# Mutating a minibinder against a YbjN domain-containing protein

The target is a YbjN domain-containing protein from Cyanobacteriota.

Target sequence: MAISFVNHAQELTYNRTLDYLKSSMFKDSMHVLEDEPKFNLLYKETTLIEVEVLPWEIHPWEDSEVAIVRASSHITVGSTVDADLIQFLLSENRKMRFGAFQLDEAGQILFVHSILGGENMDLLELESCLLSVAAIATRYDDIITATSPYSA

Starting minibinder: MLTEWEREVVERTYKVLIKDPEFKDVSKEEYLDVMEELIEKEKISILQLRGIRRMAKRKLLNQ

Backbone model:
Amino acid sequence: MAISFVNHAQELTYNRTLDYLKSSMFKDSMHVLEDEPKFNLLYKETTLIEVEVLPWEIHPWEDSEVAIVRASSHITVGSTVDADLIQFLLSENRKMRFGAFQLDEAGQILFVHSILGGENMDLLELESCLLSVAAIATRYDDIITATSPYSA
Amino acid sequence: MLTEWEREVVERTYKVLIKDPEFKDVSKEEYLDVMEELIEKEKISILQLRGIRRMAKRKLLNQ
Repeated sequence: MAISFVNHAQELTYNRTLDYLKSSMFKDSMHVLEDEPKFNLLYKETTLIEVEVLPWEIHPWEDSEVAIVRASSHITVGSTVDADLIQFLLSENRKMRFGAFQLDEAGQILFVHSILGGENMDLLELESCLLSVAAIATRYDDIITATSPYSA
Repeated sequence: MLTEWEREVVERTYKVLIKDPEFKDVSKEEYLDVMEELIEKEKISILQLRGIRRMAKRKLLNQ
């Protein structure tokens, strides 16, 4: 099984991310997908972080080979997310220095944070990105439980 | 059937579950059964782990 990279930047970013993860706090709690440039990380036995290495085509002043690392964690689960919860989390985005709550196609809420990849990707920024996603998912779990029992 | 990765994740979350006095007497088998039901039969992605754990706790308290 092999990953089909779109460009060299994606491959470089993926390999640098994998090398970081293998020596990180996640070394014994990560799942490397065989045919996608993705990792699933288990943080403190409670939180999964999805990490994707993506090509980035919306960089119009640069020619081509740009990639990002996108980390995300699901905030909600199950059926309908309460509209009041959606409005609350959208307003909470003002407090975020990086990243944001987002609504996916299934109507569930994630917290998402991305960094630029490539040859100059800063591994401390990568670590901070992963930890911020985990911290937000953890912090808002108590709030979600208290304000919307139907979200479980 | 949980995948090998999913099973490993669920088993590791059990260790955190039993640290809570409300759930200290829940057996690993009971927990695995509830988690497997949520992931496989209700088709909830393991990526929604925090939410799955919230749902599982509610089911366990109702037993």

Nothing here is measured experimentally; the structures and binding effects are all computational predictions.

## Candidate 1: R50K

With R50K, the binder is predicted to match the template, meaning the best design so far, which for now is the starting sequence. In binder helix 3, R50 hydrogen-bonds to target T46 and T47 and forms a salt bridge with D141. Lysine keeps the bond to T47 and lies against target A137, T138 and D141, but loses the T46 bond and the salt bridge. A long, positive side chain seems adequate even without arginine's exact contacts. The template keeps R50.

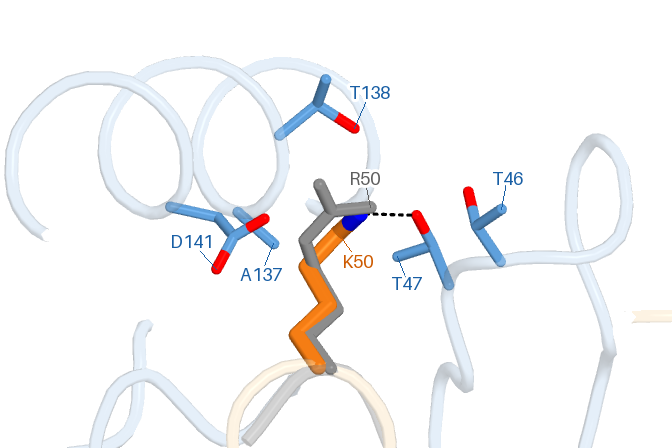
R50K beside target T46, T47 and D141, with the old side chain in gray, the new one in orange and target residues in blue. Here and below, any dashes link polar atoms that lie close in one sampled model; the discussion ignores those that don't recur across predictions.

## Candidate 2: L49R and R53E

L49R with R53E gives a far worse predicted binder. In helix 3, L49 rests against target T46, T47 and L48, whereas arginine reaches only T46, bonding to its backbone. The glutamate loses R53's glancing contact with that threonine, and binder R50 lets go of target T47. I suspect the charge at a hydrophobic position, although the pair doesn't separate the mutations.

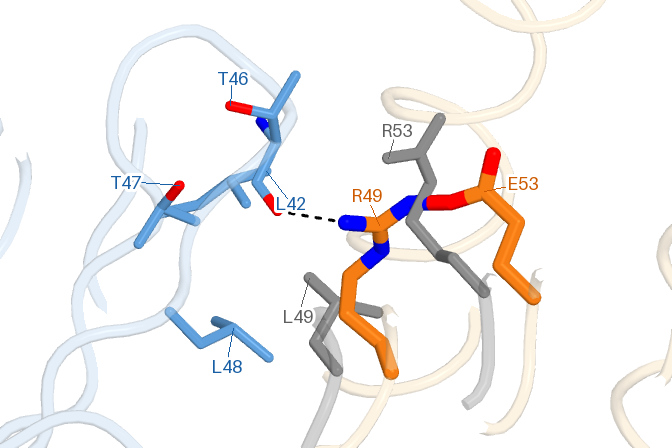
L49R and R53E with target T46, T47 and L48.

## Candidate 3: Q48G and R53M

Here Q48G and R53M lower predicted binding. Q48, in the loop before helix 3, lies against target H74 and V77 and hydrogen-bonds to the T76 backbone. Glycine gives up the bond and most of that contact, and may also make the loop floppier. The new methionine settles against target T46, apparently without making up the difference.

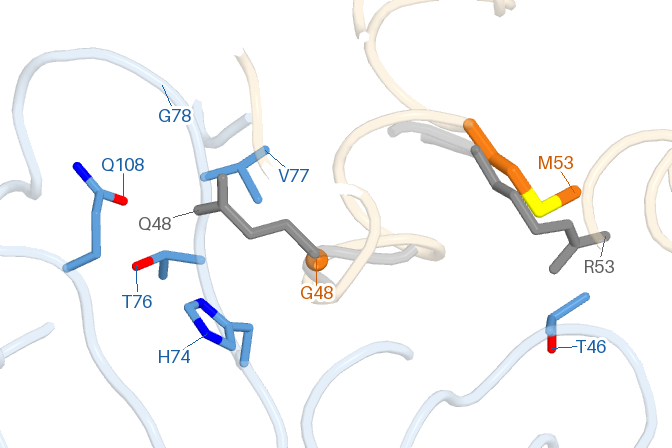
Q48G and R53M with target T46, H74, T76 and V77.

## Candidate 4: L47K

Relative to the template, L47K makes the modelled interaction neither stronger nor weaker. The loop leucine contacts target E50; lysine does too, and also reaches H74, but forms no salt bridge with the glutamate. Nearby, binder L49 loses contact with target T46 and T47, so gains and losses may cancel. The mutation is not carried forward.

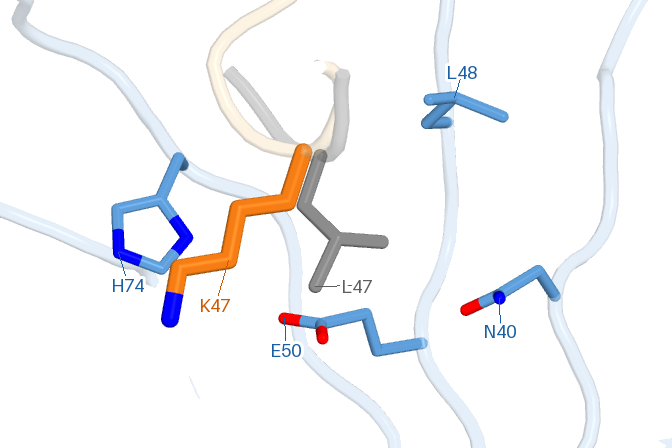
L47K beside target E50 and H74.

## Candidate 5: W5F and G51A

For the W5F and G51A variant, we'd expect much weaker binding than the template's. In helix 1, W5 covers target S29, M30 and H31, while the smaller phenylalanine meets H31 and N40. In helix 3, alanine makes firmer contact with target V77 than glycine did, but binder R54 and R58 lose backbone hydrogen bonds to target A152 and P149, respectively. The smaller ring, crowding by the added methyl, or both could be responsible.

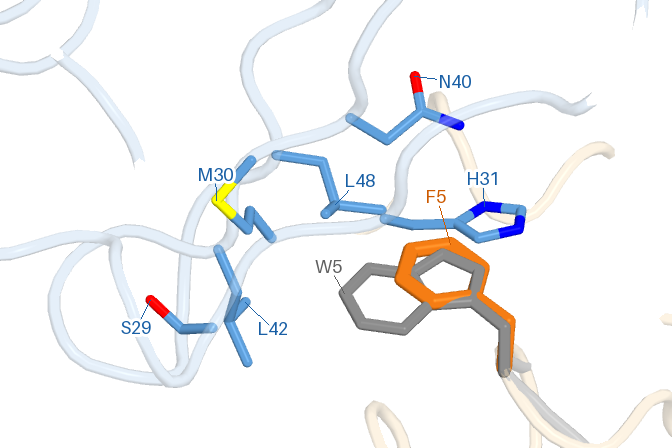
W5F with target S29, M30, H31 and N40.

## Candidate 6: E8Q and R54E

Grafting E8Q and R54E onto the template loosens its predicted grip. E8, in helix 1, only grazes target D28, and glutamine finds no lasting partner. R54, in helix 3, has more to lose: a salt bridge with target D141 and hydrogen bonds to the I75 and A152 backbones. Glutamate forfeits these and puts a negative charge next to D141, making it the likelier cause.

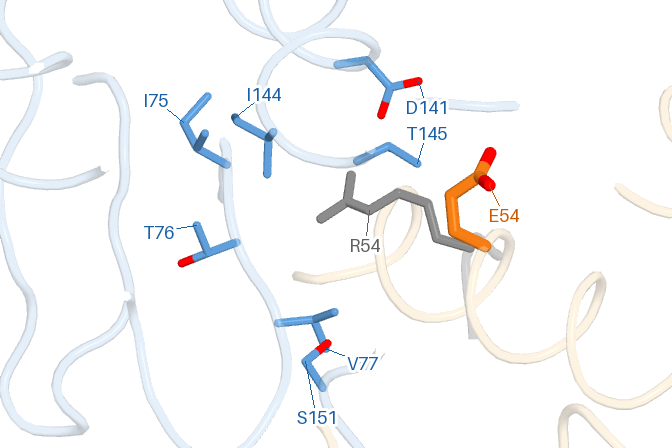
R54E with target I75, D141 and T145.

## Candidate 7: W5F and L49S

If W5F and L49S go in, the template is predicted to remain much the better binder. Phenylalanine again leaves target S29 and M30, now lying on H31, N40 and L48. Serine hydrogen-bonds to the backbones of target T46 and L48, but of the leucine's packing it retains only that against L48. The new polar bonds don't rescue the pair, perhaps because both mutations remove nonpolar surface.

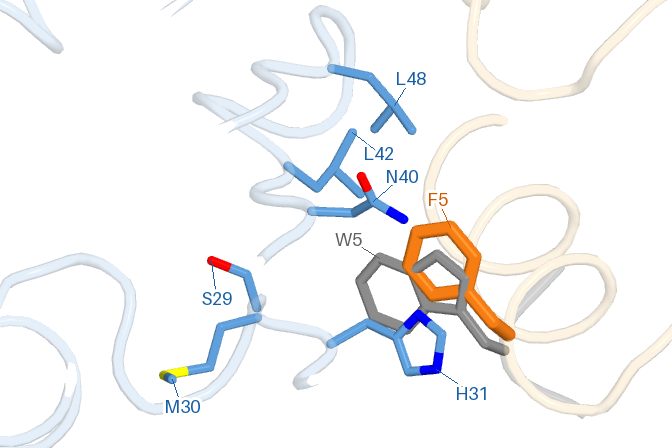
W5F with target S29, M30, H31, N40 and L48.

## Candidate 8: T13N

T13N gives a better predicted binder. The helix 1 threonine hardly reaches target E45, whereas asparagine hydrogen-bonds to its backbone, and binder V9 picks up target L48. The amide's longer reach probably explains the gain, which comes despite binder L49 losing target T47 and binder R58 losing its bond to target P149. This becomes the template.

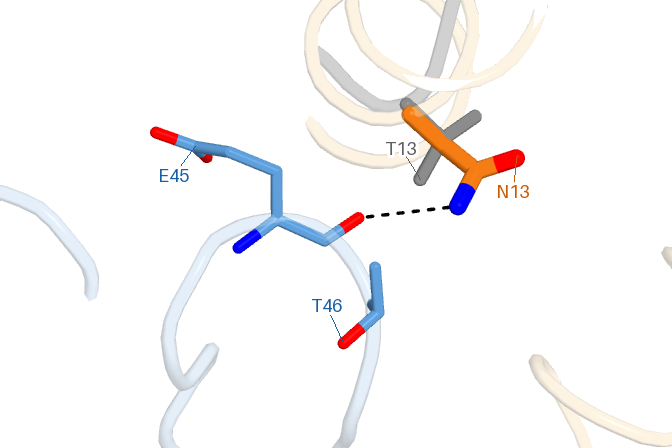
T13N beside target E45 and T46.

## Candidate 9: L49R

Here L49R, on its own, sharply lowers predicted binding. The template's leucine sits against target T46 and L48; the variant cannot be placed reliably on the target, so I wouldn't interpret its contacts. The mutation is sufficient for a large loss, plausibly because a long, charged side chain is costly to bury where leucine fits.

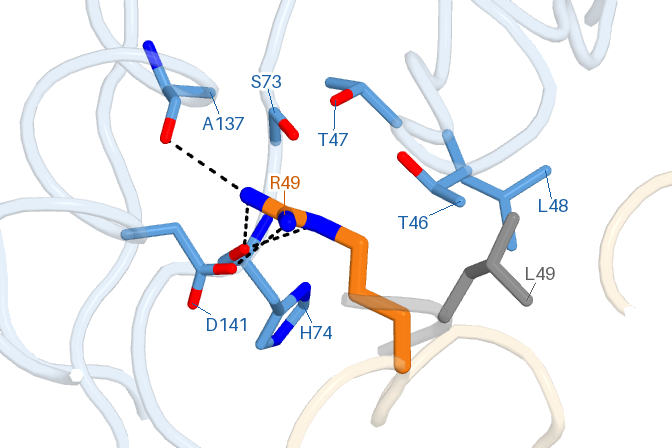
L49R with target T46, T47 and L48.

## Candidate 10: R50Y and R53L

Relative to the template, R50Y and R53L make the computed interaction far weaker. R50 lies along target T47, A137 and D141, while R53 merely brushes target T46. Again there is no trustworthy bound arrangement to inspect. Replacing a flexible cation near D141 with a rigid, neutral ring looks unfavorable, but R53L may contribute.

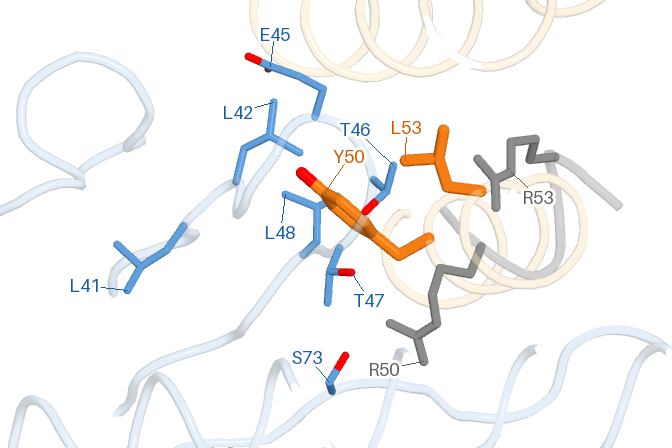
R50Y and R53L laid onto the earlier design's pose, with target E45, T46, T47 and L48.

## Candidate 11: L47H and Q48S

For the L47H and Q48S variant, we'd expect stronger binding than the template's. Histidine keeps the leucine's contact with target E50 and adds H74. Serine preserves the glutamine's hydrogen bond to the target T76 backbone and its contact with V77, though binder V9 loses target L42. A shorter residue at 48 may leave room for the neighboring ring, but neither mutation is tested alone. Both enter the template.

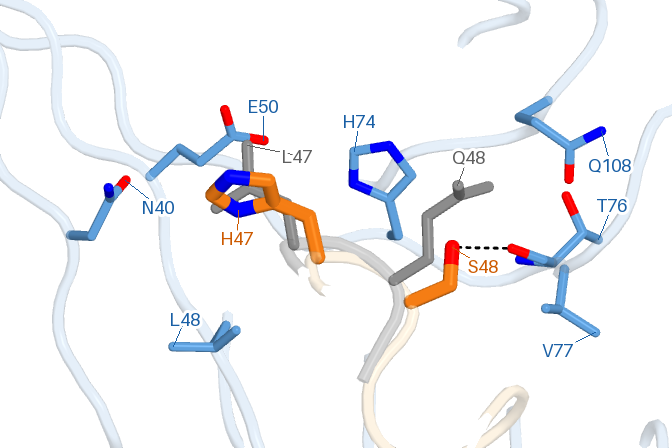
L47H and Q48S with target E50, H74, T76 and V77.

## Candidate 12: I52L and M55I

Grafting I52L and M55I onto the template improves its predicted grip. The contacts don't explain why: before and after, binder position 52 skims target V77 and position 55 rests against it. Leucine's greater helix propensity or isoleucine's lower flexibility might help this part of helix 3, but that is conjecture. Both are kept, joining N13, H47 and S48.

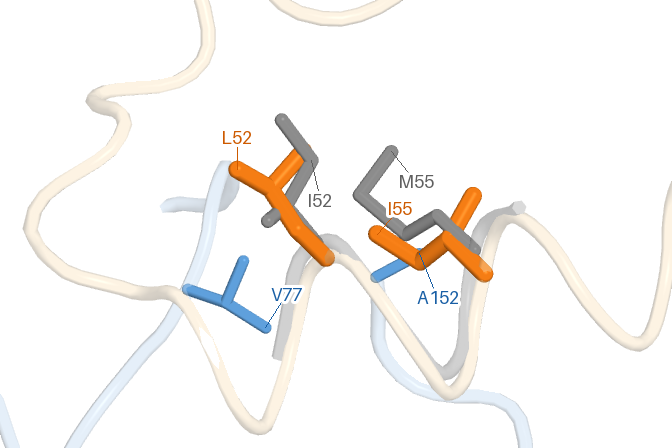
I52L and M55I with target V77 and A152.

## Candidate 13: R12N and G51V

If R12N and G51V go in, the template is expected to bind far better than the variant. From helix 1, R12 forms a salt bridge with target E45, bonds to the D28 backbone and lies against S29 and L42. The short, neutral asparagine retains only L42. Valine presses on target V77, while binder R50 changes partners and S48 loses a hydrogen bond it now makes to target H74. Either site could account for the loss.

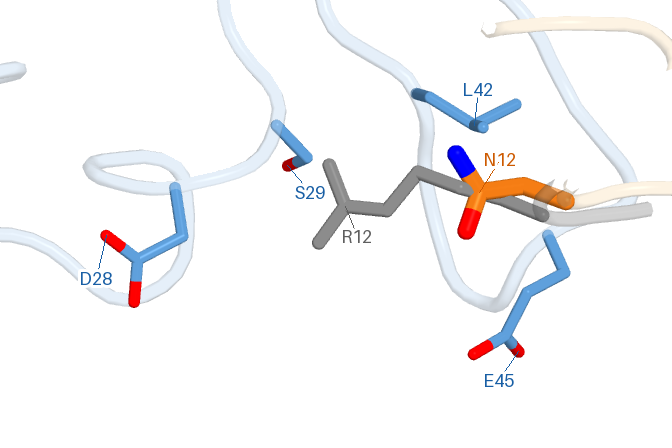
R12N with target D28, S29, L42 and E45.

## Candidate 14: R12P and R54K

R12P with R54K gives a far worse predicted binder. Proline still touches target L42 and E45, but loses the salt bridge and the D28 bond, and probably distorts helix 1. Lysine preserves the salt bridge to target D141 while giving up the arginine's contacts with T145. Proline is my main suspect, being much the less conservative change.

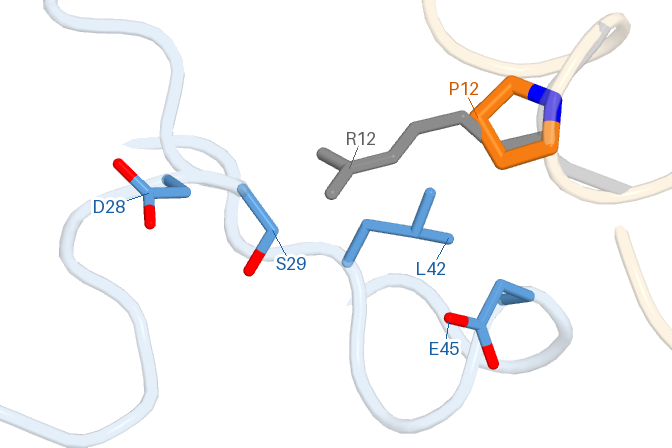
R12P with target D28, S29, L42 and E45.

## Candidate 15: R12Y and S48V

Here R12Y and S48V greatly lower modelled binding. Tyrosine keeps the bond to the target D28 backbone and the contacts with L42 and E45, but cannot form the salt bridge. Valine sits against target H74, T76 and V77 without serine's hydrogen bonds. Both sites stay occupied, which suggests that packing cannot replace the missing polar interactions.

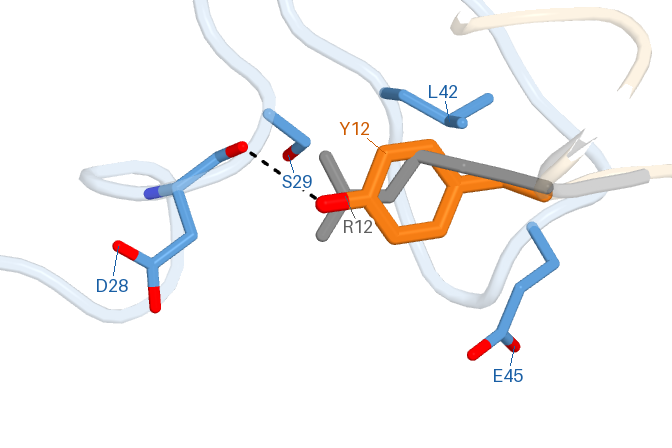
R12Y with target D28, S29, L42 and E45.

## Candidate 16: S48G and L52M

Relative to the template, S48G and L52M make the predicted interaction weaker. Glycine loses serine's hydrogen bonds to target H74 and T76, and methionine stays as marginal to target V77 as leucine was. Binder I55 also slips off V77, although W5 gains target S29 and M30. As in candidate 3, the loss is consistent with the loop needing a hydrogen-bonding side chain at 48.

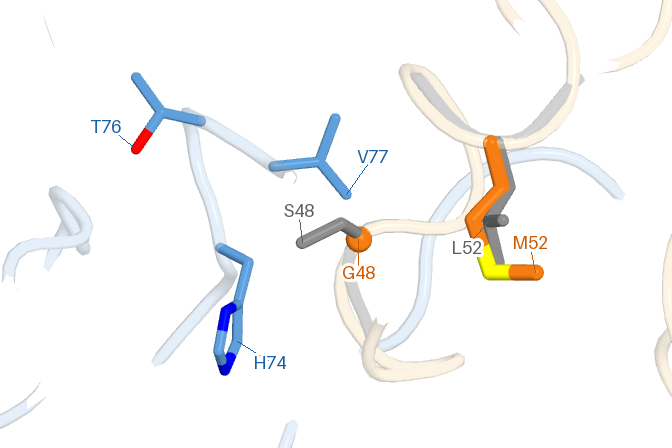
S48G and L52M with target H74, T76 and V77.

## Candidate 17: M35F and S48F

For the M35F and S48F variant, we'd expect far weaker binding than the template's. Position 35, in helix 2, has no persistent target contact with either residue, though it could affect the binder's own fold. F48 meets target H74, V77 and Q108 but loses serine's hydrogen bonds, and binder H47 comes off H74. The bulky ring may be displacing its neighbor.

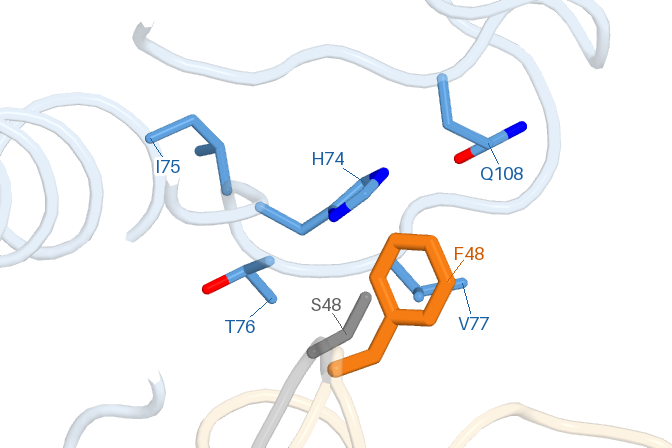
S48F with target H74, T76, V77 and Q108.

## Candidate 18: R58S

Grafting R58S onto the template leaves its predicted grip essentially unchanged. Late in helix 3, R58 now only brushes the target's terminal Y150, S151 and A152, and serine makes no sustained contact. There appears to be little to lose, and the template stays as it is.

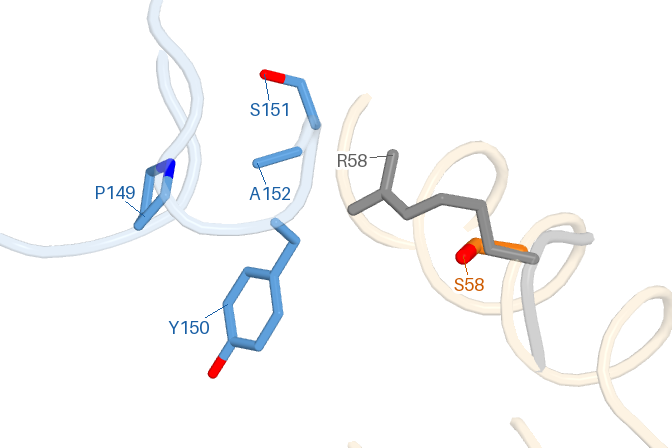
R58S with target Y150, S151 and A152.

## Candidate 19: R58H

If R58H goes in, the variant is predicted to match the template. Histidine also fails to engage the target's tail, and binder R54 loses its packing against target T145 without evident cost. Position 58 looks peripheral, and the arginine stays.

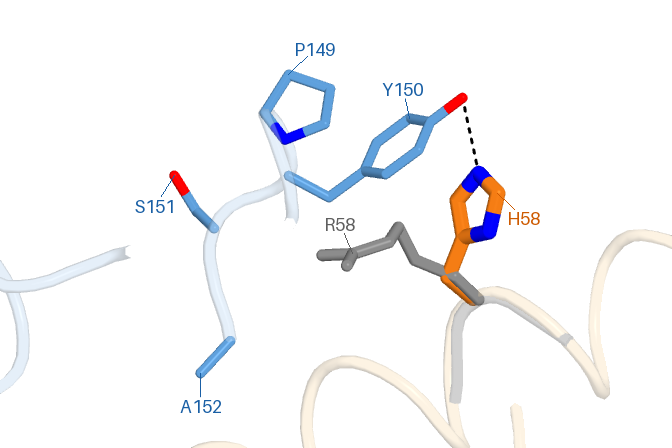
R58H with target Y150, S151 and A152.

## The final design and what the target wants

The best design is candidate 12, carrying T13N, L47H, Q48S, I52L and M55I. It is predicted to bind far better than the starting design, and its interface is modelled with confidence.

Final sequence: MLTEWEREVVERNYKVLIKDPEFKDVSKEEYLDVMEELIEKEKISIHSLRGLRRIAKRKLLNQ

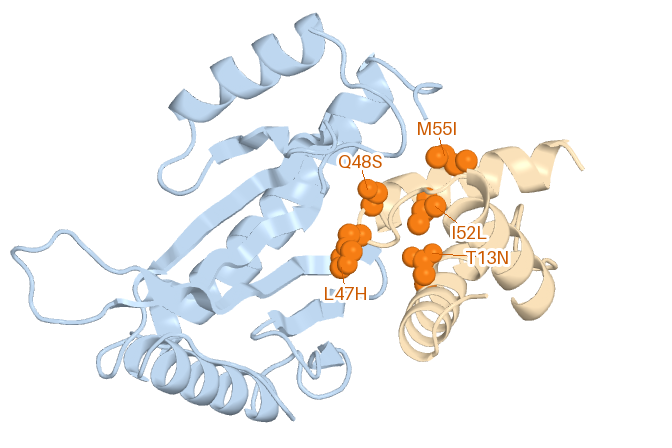
The whole final complex, with the target in pale blue, the binder in pale orange and side chains that differ from the start as orange spheres.

On binder helix 1, the predictions favor a long cation at 12, with arginine reaching target E45 and the D28 backbone, and an asparagine at 13 to bond to the E45 backbone. Binder W5, V9 and V16 supply the surrounding packing. Tryptophan is the safer choice at 5, although phenylalanine appears only in pairs.

In the binder loop, they favor histidine at 47, against target N40, E50 and H74, together with a small hydrogen-bonding residue at 48 for target H74 and T76. Helix 3 does best with leucine at 49 against target T46 and L48, positive residues at 50 and 54 near target D141, and the aliphatic pair L52 and I55 beside target V77. Lysine is tolerated at 50, and position 58 accepts serine or histidine.

The clearest thing to avoid is arginine at binder position 49. With less certainty, since the evidence comes from paired mutations, the predictions also disfavor serine at 49, a neutral residue at 12, glycine or a hydrophobic residue at 48, tyrosine at 50, enlarging G51, and an acid at 54.